Notebook: a three-helix minibinder against a WXG100 family type VII secretion target

The target is a WXG100 family type VII secretion protein from Bacillota, one of a family of small helical proteins exported by bacteria. The surface the binder is meant to cover is mostly helical, with one loop residue at its edge. The binder has 76 residues. Its poses, contacts and rankings are all computer predictions; none of the binding has been tested in the laboratory.

Target sequence: MSFYIKVDHSKFDATASEIESYITKFKKNMSSADKEVTSLRSSWDGNDYNQFQNQWQKVSGADSTSQQMIKSLENYAKFLRYSSSQYKEAQTKAVNKANSL

Starting binder sequence: MNEKSTVRLIIAIIIMVILGPSPIAIKMLKKYAKKLSDEDAKELIEYAEKLAKAHGNSPIAKKGLKKIKEIIENRQ

Folding the sequences together gives this model.
């Protein structure tokens, strides 16, 4: 008796691809933002600029929450791709076992 | 809308989602959102939604997202 299991692995891979694309865009946006912060000094002189720069350093610095977010998303995308490959391997083994009966 | 204004809006959105809707980030968003087309406004709200989701839709991120939507939708 053959046995069929349908599982949509493309959701895991598709979600990983969306996360990877988001990370790429976020890094590009952070790079553009760093350049723009310098140019904002002439537009936002004084107290407003100081408050803004303080908050931007909190989100953009080396130990910032945005760097932690990027790393967490990279690990999650890796987990999704690994889980997809492990599911495909298990599915292949189950089909091979069923066929050998 | 020019590239500098778009980058300034993205900076404000990032601050609001990660740190919450601070007064300076709100001021920045209000200042640069005024000239957004409906299509650009939709794209920026989608960006903010994705950023909030990347931060687990935490209470801070939800509060920031709510304020971002309010400002952009009432920009006129």
């Amino acid at each position: 008796m053959s046995f069929y299991i349908k599982v949509d692995h493309s959701k895991f891979d598709a979600t990983a691809s969306e996360i990877e694309s988001y990370i790429t865009k976020f890094k590009k946006n952070m790079s553009s933002a760093d350049k723009e912060v310098t140019s904002l000094r002439s537009s936002w002189d004084g107290n407003d600029y100081n408050q803004f720069q303080n908050q931007w350093q909190k989100v953009s610095g080396a130990d910032s929450t945005s760097q932690q977010m990027i790393k967490s998303l990279e690990n999650y995308a890796k987990f999704l791709r690994y889980s997809s490959s492990q599911y495909k391997e298990a599915q292949t083994k189950a089909v091979n076992k069923a066929n050998s009966l | 809308m020019n590239e500098k204004s778009t980058v300034r809006l993205i900076i404000a959105i990032i601050i609001m989602v990660i740190l919450g809707p601070s007064p300076i980030a709100i001021k920045m968003l209000k200042k640069y959102a005024k000239k957004l087309s409906d299509e650009d406004a939709k794209e920026l709200i989608e960006y903010a939604e994705k950023l909030a989701k990347a931060h687990g839709n935490s209470p801070i991120a939800k509060k920031g997202l709510k304020k971002i939507k309010e400002i952009i939708e009432n920009r006129q």

On the target, this surface mixes greasy and aromatic side chains (Phe26, Leu40, Trp44, Phe52, Trp56, Met69) with charged ones (Lys25, Glu36, Asp48) and polar ones (Asn29, Ser39, Gln55). The starting binder has no dependable predicted placement here, so its own contacts cannot be read. It is the first incumbent, and each trial edits whichever design holds that place.

Trial 1 makes L19P/I24S/Y47F. On the binder, Leu19 is in helix 1, Ile24 in helix 2 and Tyr47 in helix 3; what they touch is unknown. The triple edit is a poorer predicted binder, so the incumbent stays. It too lacks a reliable placement, and no contact explains the drop. Proline often disturbs a helix, which may matter at position 19, but the three edits cannot be separated.

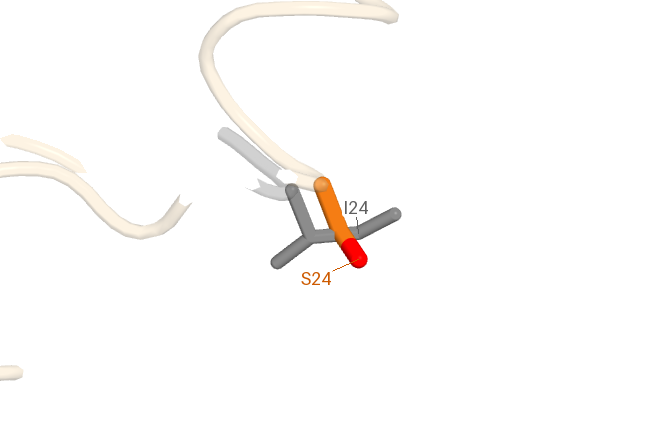
Close-up of I24S, the old binder laid onto the new pose, with the old side chain in gray, the new one in orange and the target in blue; no target residue is close enough to be drawn. Here and below, any dashes link polar atoms that lie close in one sampled model; a bond that most other predictions lack is treated as absent in the text.

Trial 2 goes back to the starting binder and makes I14M/I24Y/Y47F. Ile14 is in helix 1, and the other two positions are those of the previous trial. Again the old contacts are unknown. This version is also a poorer predicted binder and is dropped. With no trustworthy pose before or after, the cause stays open.

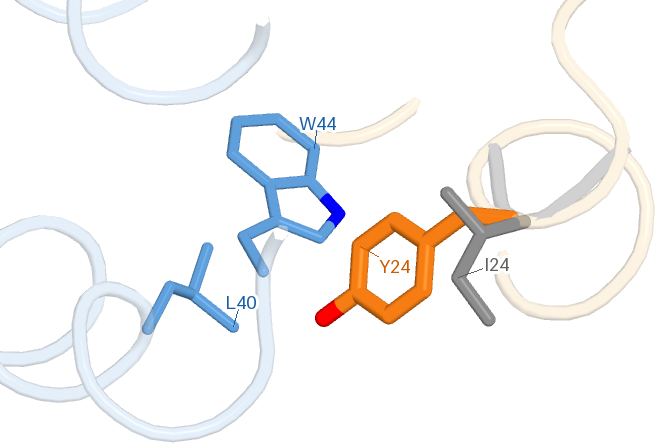
Close-up of I24Y, the old binder laid onto the new pose, with the target's Leu40 and Trp44.

Trial 3 is a single edit, Y47E, in helix 3. Nothing reliable can be said about what Tyr47 touched. The result is a far better predicted binder, and Glu47 is carried forward. The model now places the binder with confidence, and Glu47 lies against the target's Lys25 in a salt bridge. Opposite charges meeting there probably help to fix the pose.

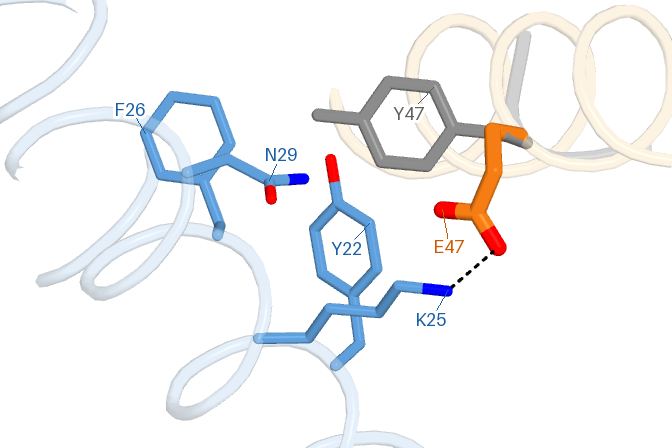
Close-up of Y47E with the target's Tyr22, Lys25, Phe26 and Asn29.

Trial 4 makes V7Q in helix 1. In the incumbent, Val7 rests on the target's Ser32, Ala33 and Glu36. The edit gives a poorer predicted binder, and Val7 is kept. Gln7 holds only Glu36. Elsewhere, the binder's Arg8 loses a hydrogen bond to Ser39, Ile10 loses Asn29 and Lys50 loses Tyr22, while Ile18 gains Thr65. A polar side chain seems to suit this partly greasy spot less well than valine.

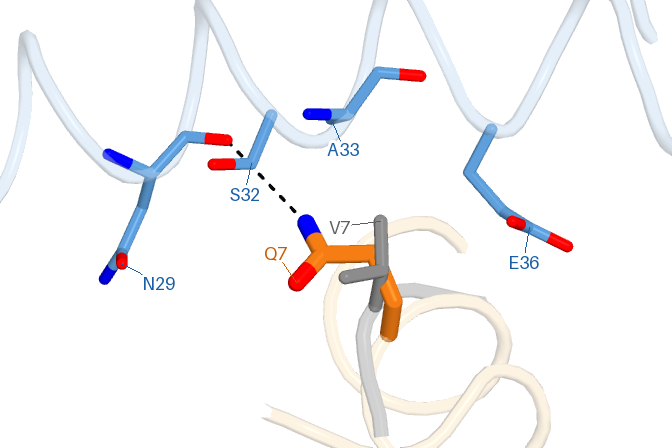
Close-up of V7Q with the target's Asn29, Ser32, Ala33 and Glu36.

Trial 5 makes R8K, one position along helix 1. Arg8 lies against the target's Glu36 and Leu40, forms a salt bridge with Glu36 and hydrogen-bonds to Ser39. With lysine there, the design is a far poorer predicted binder, and Arg8 stays. The dependable placement is gone, so Lys8 has no contacts to read. Both residues are positively charged, so charge alone does not seem to be enough; arginine's greater capacity for hydrogen bonding may be what counts.

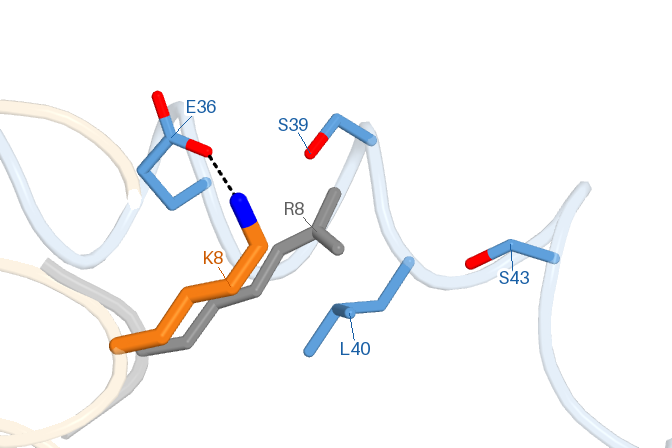
Close-up of R8K with the target's Glu36, Ser39, Leu40 and Ser43.

Trial 6 makes E47R, at the helix 3 position where Glu47 pairs with the target's Lys25. Far poorer than the incumbent as a predicted binder, the edited design is set aside. No reliable pose remains. The likely reason is charge: arginine would put a positive group where the target already has one.

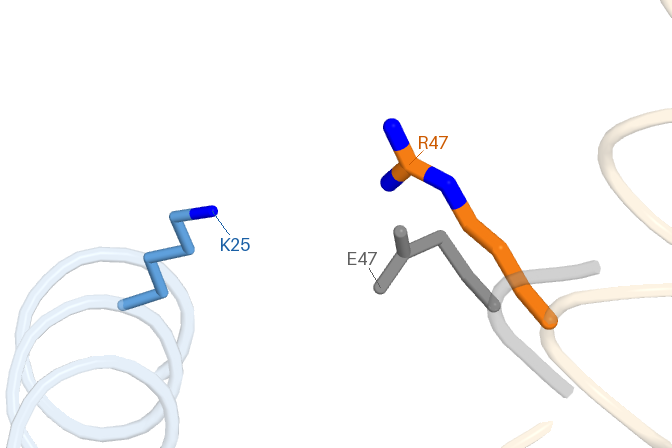
Close-up of E47R with the target's Lys25.

Trial 7 makes A54S in helix 3, where Ala54 sits against the target's Tyr22 and Met69. This small change yields a far poorer predicted binder, and alanine is retained. The confident placement disappears. Serine is only slightly larger but brings a polar hydroxyl, which may be unwelcome beside Met69, though so large an effect is hard to account for.

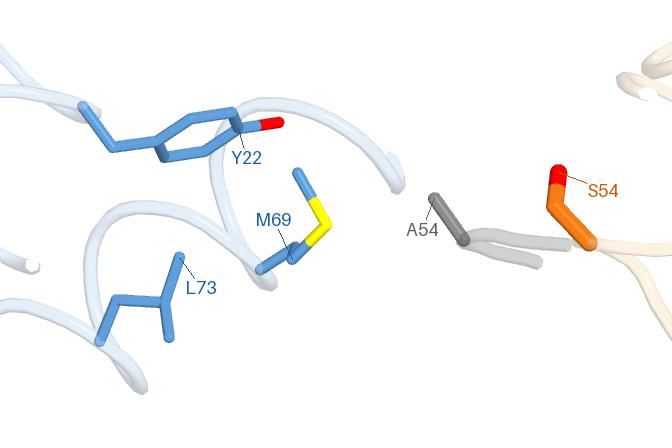
Close-up of A54S with the target's Tyr22, Met69 and Leu73.

Trial 8 makes T6K/I15L, both in helix 1. Thr6 has no steady contact with the target, while Ile15 packs against Phe52, Gln55 and Trp56. Together the edits make a better predicted binder, and both are carried forward. Leu15 keeps its three neighbors and adds Val59; Lys6 still touches nothing steadily. Ile18 gains Thr65, while Val7 loses Ala33 and Lys27 loses Trp44. Leucine's added greasy contact is a plausible source of the gain, but Lys6 was never tried apart from it.

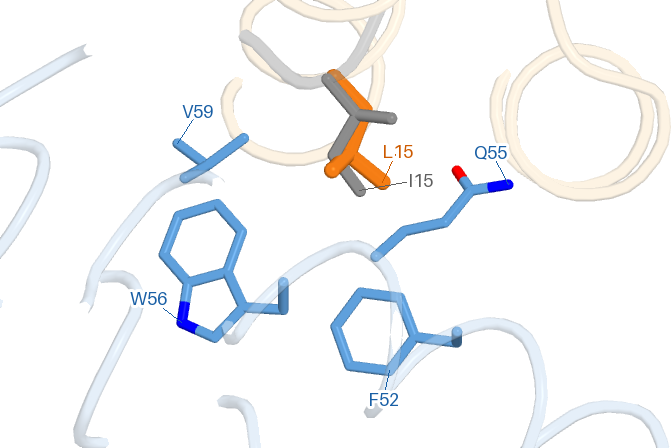
Close-up of I15L with the target's Phe52, Gln55, Trp56 and Val59.

Trial 9 makes I11L, also in helix 1. Ile11 nestles among the target's Ala33, Glu36, Phe52 and Trp56. The swap produces a far poorer predicted binder, and isoleucine remains. No dependable pose survives. The two side chains match in size and greasiness and differ in where they branch, so shape is the likeliest issue.

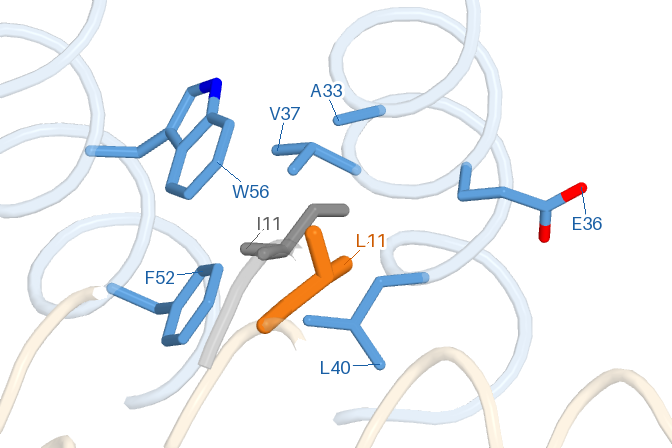
Close-up of I11L with the target's Ala33, Glu36, Val37, Leu40, Phe52 and Trp56.

Trial 10 makes R8H/I10Y/L51F. Arg8 has its salt bridge to Glu36 and hydrogen bond to Ser39, Ile10 rests on Asn29, and Leu51 in helix 3 packs against Phe26 and Met69. As a predicted binder the triple edit is far poorer, and none of it is kept. The placement is lost. Histidine carries a weaker positive charge than arginine, which may contribute, but the two bulkier aromatic rings could be equally to blame.

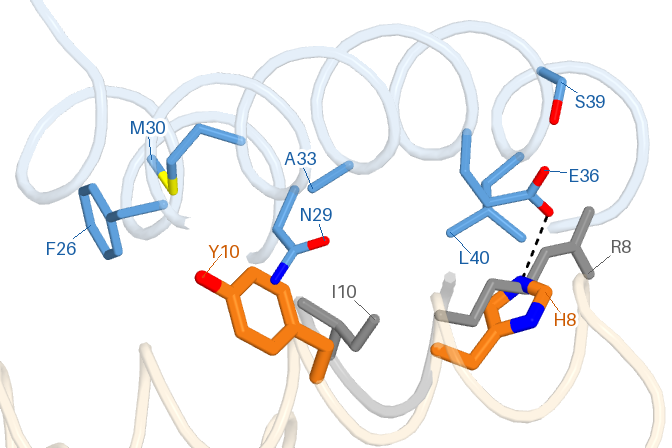
Close-up of R8H and I10Y with the target's Phe26, Asn29, Met30, Ala33, Glu36, Ser39 and Leu40.

Trial 11 makes S22N in the loop between helices 1 and 2. Ser22 hydrogen-bonds to the target's Gln55. The outcome is a poorer predicted binder, so serine holds its place. Asn22 still makes that hydrogen bond; the one recorded loss is Leu19's contact with Lys58. The contacts do not clearly explain the result.

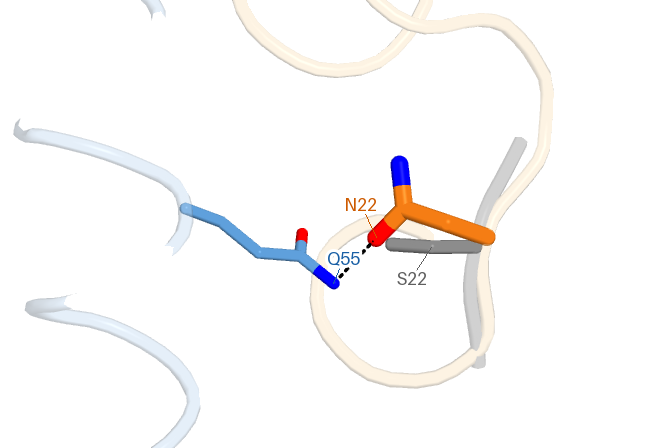
Close-up of S22N with the target's Gln55.

Trial 12 makes R8L/Y32L/E47R. Arg8 holds Glu36, Leu40 and Ser39; Tyr32 in helix 2 packs against Trp44 and hydrogen-bonds to it; Glu47 pairs with Lys25. This combination is a far poorer predicted binder, and the incumbent is unchanged. No reliable pose is left. E47R had the same effect alone, so the shares of R8L and Y32L cannot be judged, although both leucines give up polar groups that were in use.

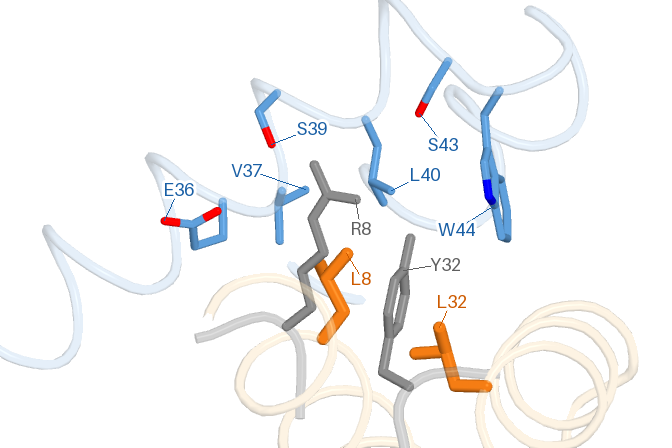
Close-up of R8L and Y32L with the target's Glu36, Val37, Ser39, Leu40, Ser43 and Trp44.

Trial 13 makes V7I/S22T/H55K. Val7 touches Ser32 and Glu36, Ser22 hydrogen-bonds to Gln55, and His55 in helix 3 lies on Met69. The triple edit is a better predicted binder and becomes the incumbent. Ile7 and Lys55 keep the contacts of the residues they replace. Thr22 keeps the hydrogen bond and also packs on Gln55, Ile18 gains Ser66, and Leu19 loses Lys58. Threonine's extra methyl may help, but the three edits were not separated.

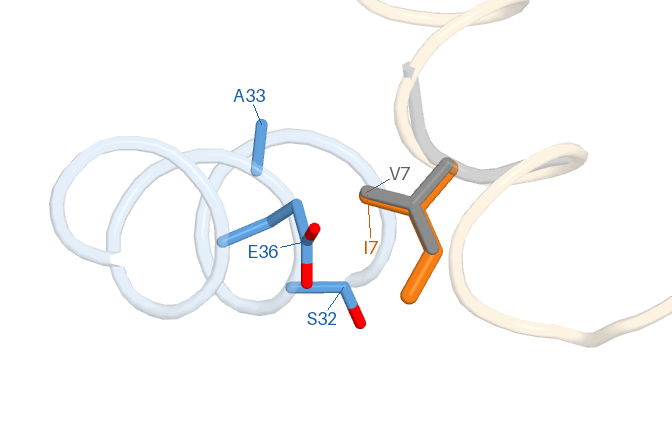
Close-up of V7I with the target's Ser32, Ala33 and Glu36.

Trial 14 makes I7H. Ile7 packs against the target's Ser32 and Glu36. With histidine instead, the design is a poorer predicted binder, and Ile7 stays. His7 touches the same two residues, and Ile14 even gains Met30, so the contact list does not show a loss. Histidine is more polar than isoleucine, which may be the reason, in keeping with the earlier glutamine.

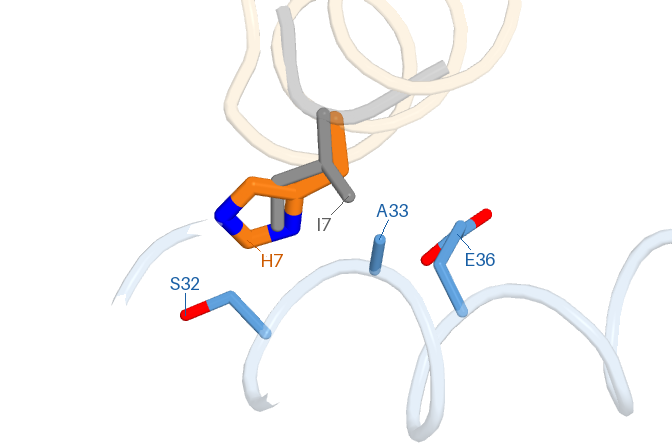
Close-up of I7H with the target's Ser32, Ala33 and Glu36.

Trial 15 makes K31F in helix 2. Lys31 is only marginally in reach of Ser43 and Trp44. The edited design ranks level with the incumbent as a predicted binder, and lysine is kept. Phe31 makes no steady contact with the target, so this position probably lies at the rim, where the side chain matters little.

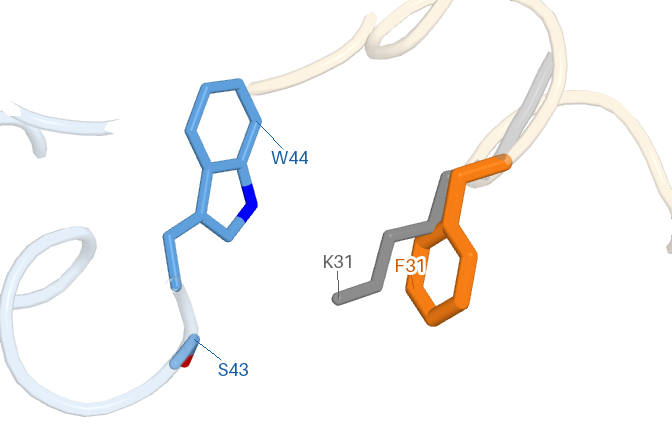
Close-up of K31F with the target's Ser43 and Trp44.

Trial 16 makes I24E/L51V. Ile24 in helix 2 is surrounded by Trp44, Asp48, Gln51, Phe52 and Gln55, while Leu51 packs on Phe26 and Met69. The pair is a far poorer predicted binder, and neither edit is adopted. Glu24 keeps Gln51 and hydrogen-bonds to Gln55 but loses the rest; Val51 has only marginal contact with Tyr22 and Met69. Arg8, Ile18 and Lys27 also lose contacts, with Ser39, Ser66 and Asp48 in turn. A negative charge near Asp48 and the aromatic rings is a likely handicap, though the smaller valine may share the cost.

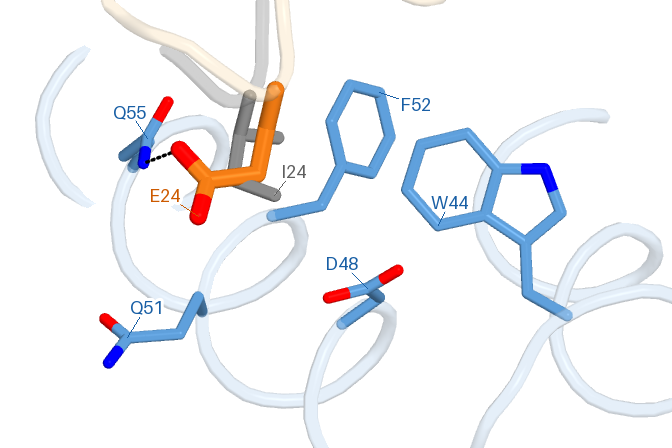
Close-up of I24E with the target's Trp44, Asp48, Gln51, Phe52 and Gln55.

Trial 17 makes K27Y/E47R. Lys27 in helix 2 forms a salt bridge with the target's Asp48, and Glu47 forms one with Lys25. Both partners are replaced, and the design is a far poorer predicted binder; the incumbent stands. The confident placement vanishes. Two charge pairs are given up at once, but E47R is damaging by itself, so the effect of Tyr27 is unknown.

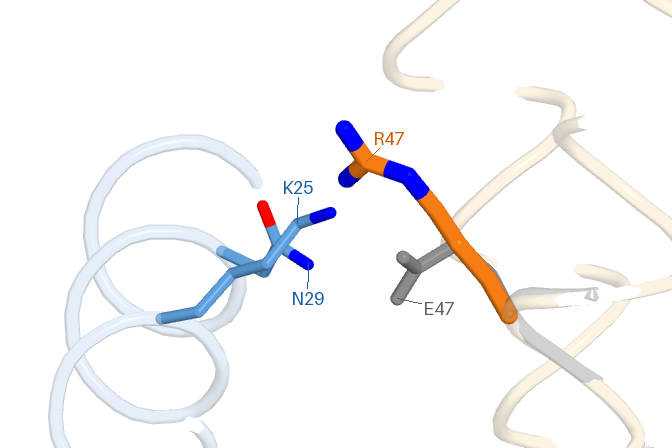
Close-up of E47R, the variant laid onto the earlier design's pose, with the target's Lys25 and Asn29.

Trial 18 makes I10V in helix 1, where Ile10 rests on Asn29. The two designs are about equal as predicted binders, and isoleucine is retained. Val10 still touches Asn29, and Lys50 no longer sits close to the like-charged Lys25. Valine is similarly greasy and only slightly smaller, which fits the unchanged ranking.

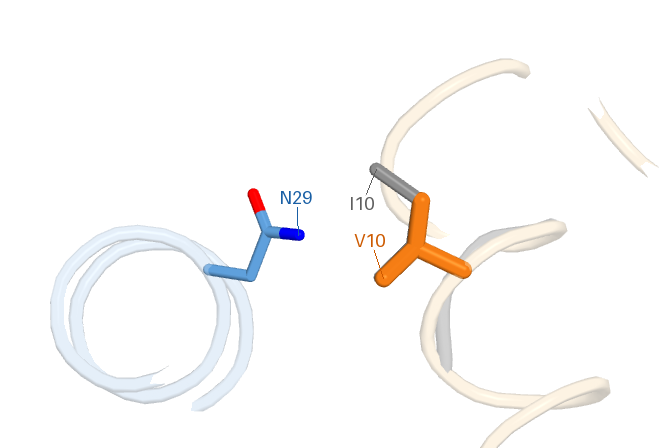
Close-up of I10V with the target's Asn29.

The best design is therefore the incumbent from trial 13, which carries T6K, V7I, I15L, S22T, Y47E and H55K relative to the start. It is a far better predicted binder than the starting design, and its pose is predicted with confidence.

Final binder sequence: MNEKSKIRLIIAIILMVILGPTPIAIKMLKKYAKKLSDEDAKELIEEAEKLAKAKGNSPIAKKGLKKIKEIIENRQ

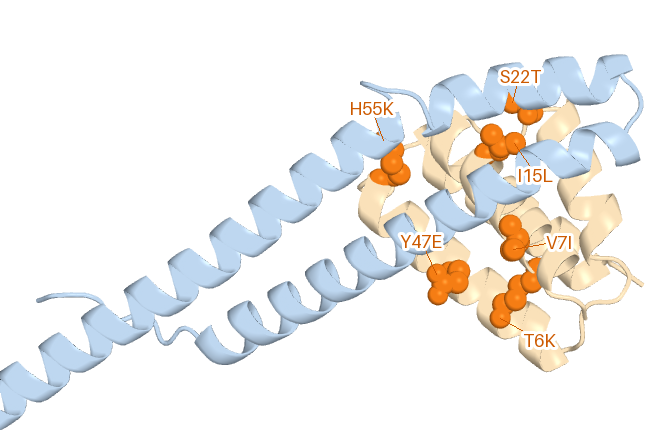
The whole final complex, target in pale blue and binder in pale orange, with the side chains that differ from the start as orange spheres.

What the predictions favor on this target is a greasy helix 1 flanked by well-placed charges. Position 11 favors isoleucine among Ala33, Glu36, Phe52 and Trp56, and even leucine is costly there. Position 15 appears to suit leucine against Phe52, Gln55, Trp56 and Val59, though that edit came with another. Position 7 favors valine or isoleucine over glutamine or histidine, while position 10 tolerates either isoleucine or valine.

The charges should answer the target's own. Glutamate at 47 faces Lys25, and arginine there is to be avoided. Arginine at 8 serves Glu36 and Ser39, and lysine is a poor substitute. Lysine at 27 matches Asp48, though its replacement was tried only alongside E47R.

In the rest of the interface, position 54 calls for a small, nonpolar alanine near Tyr22 and Met69. Greasy residues at 24 and 51 look sensible against Trp44 and Phe52, and against Phe26 and Met69, but those positions were never tested alone with a reliable pose. In the loop, threonine or serine at 22 is favored over asparagine for meeting Gln55. Position 31 seems free to vary.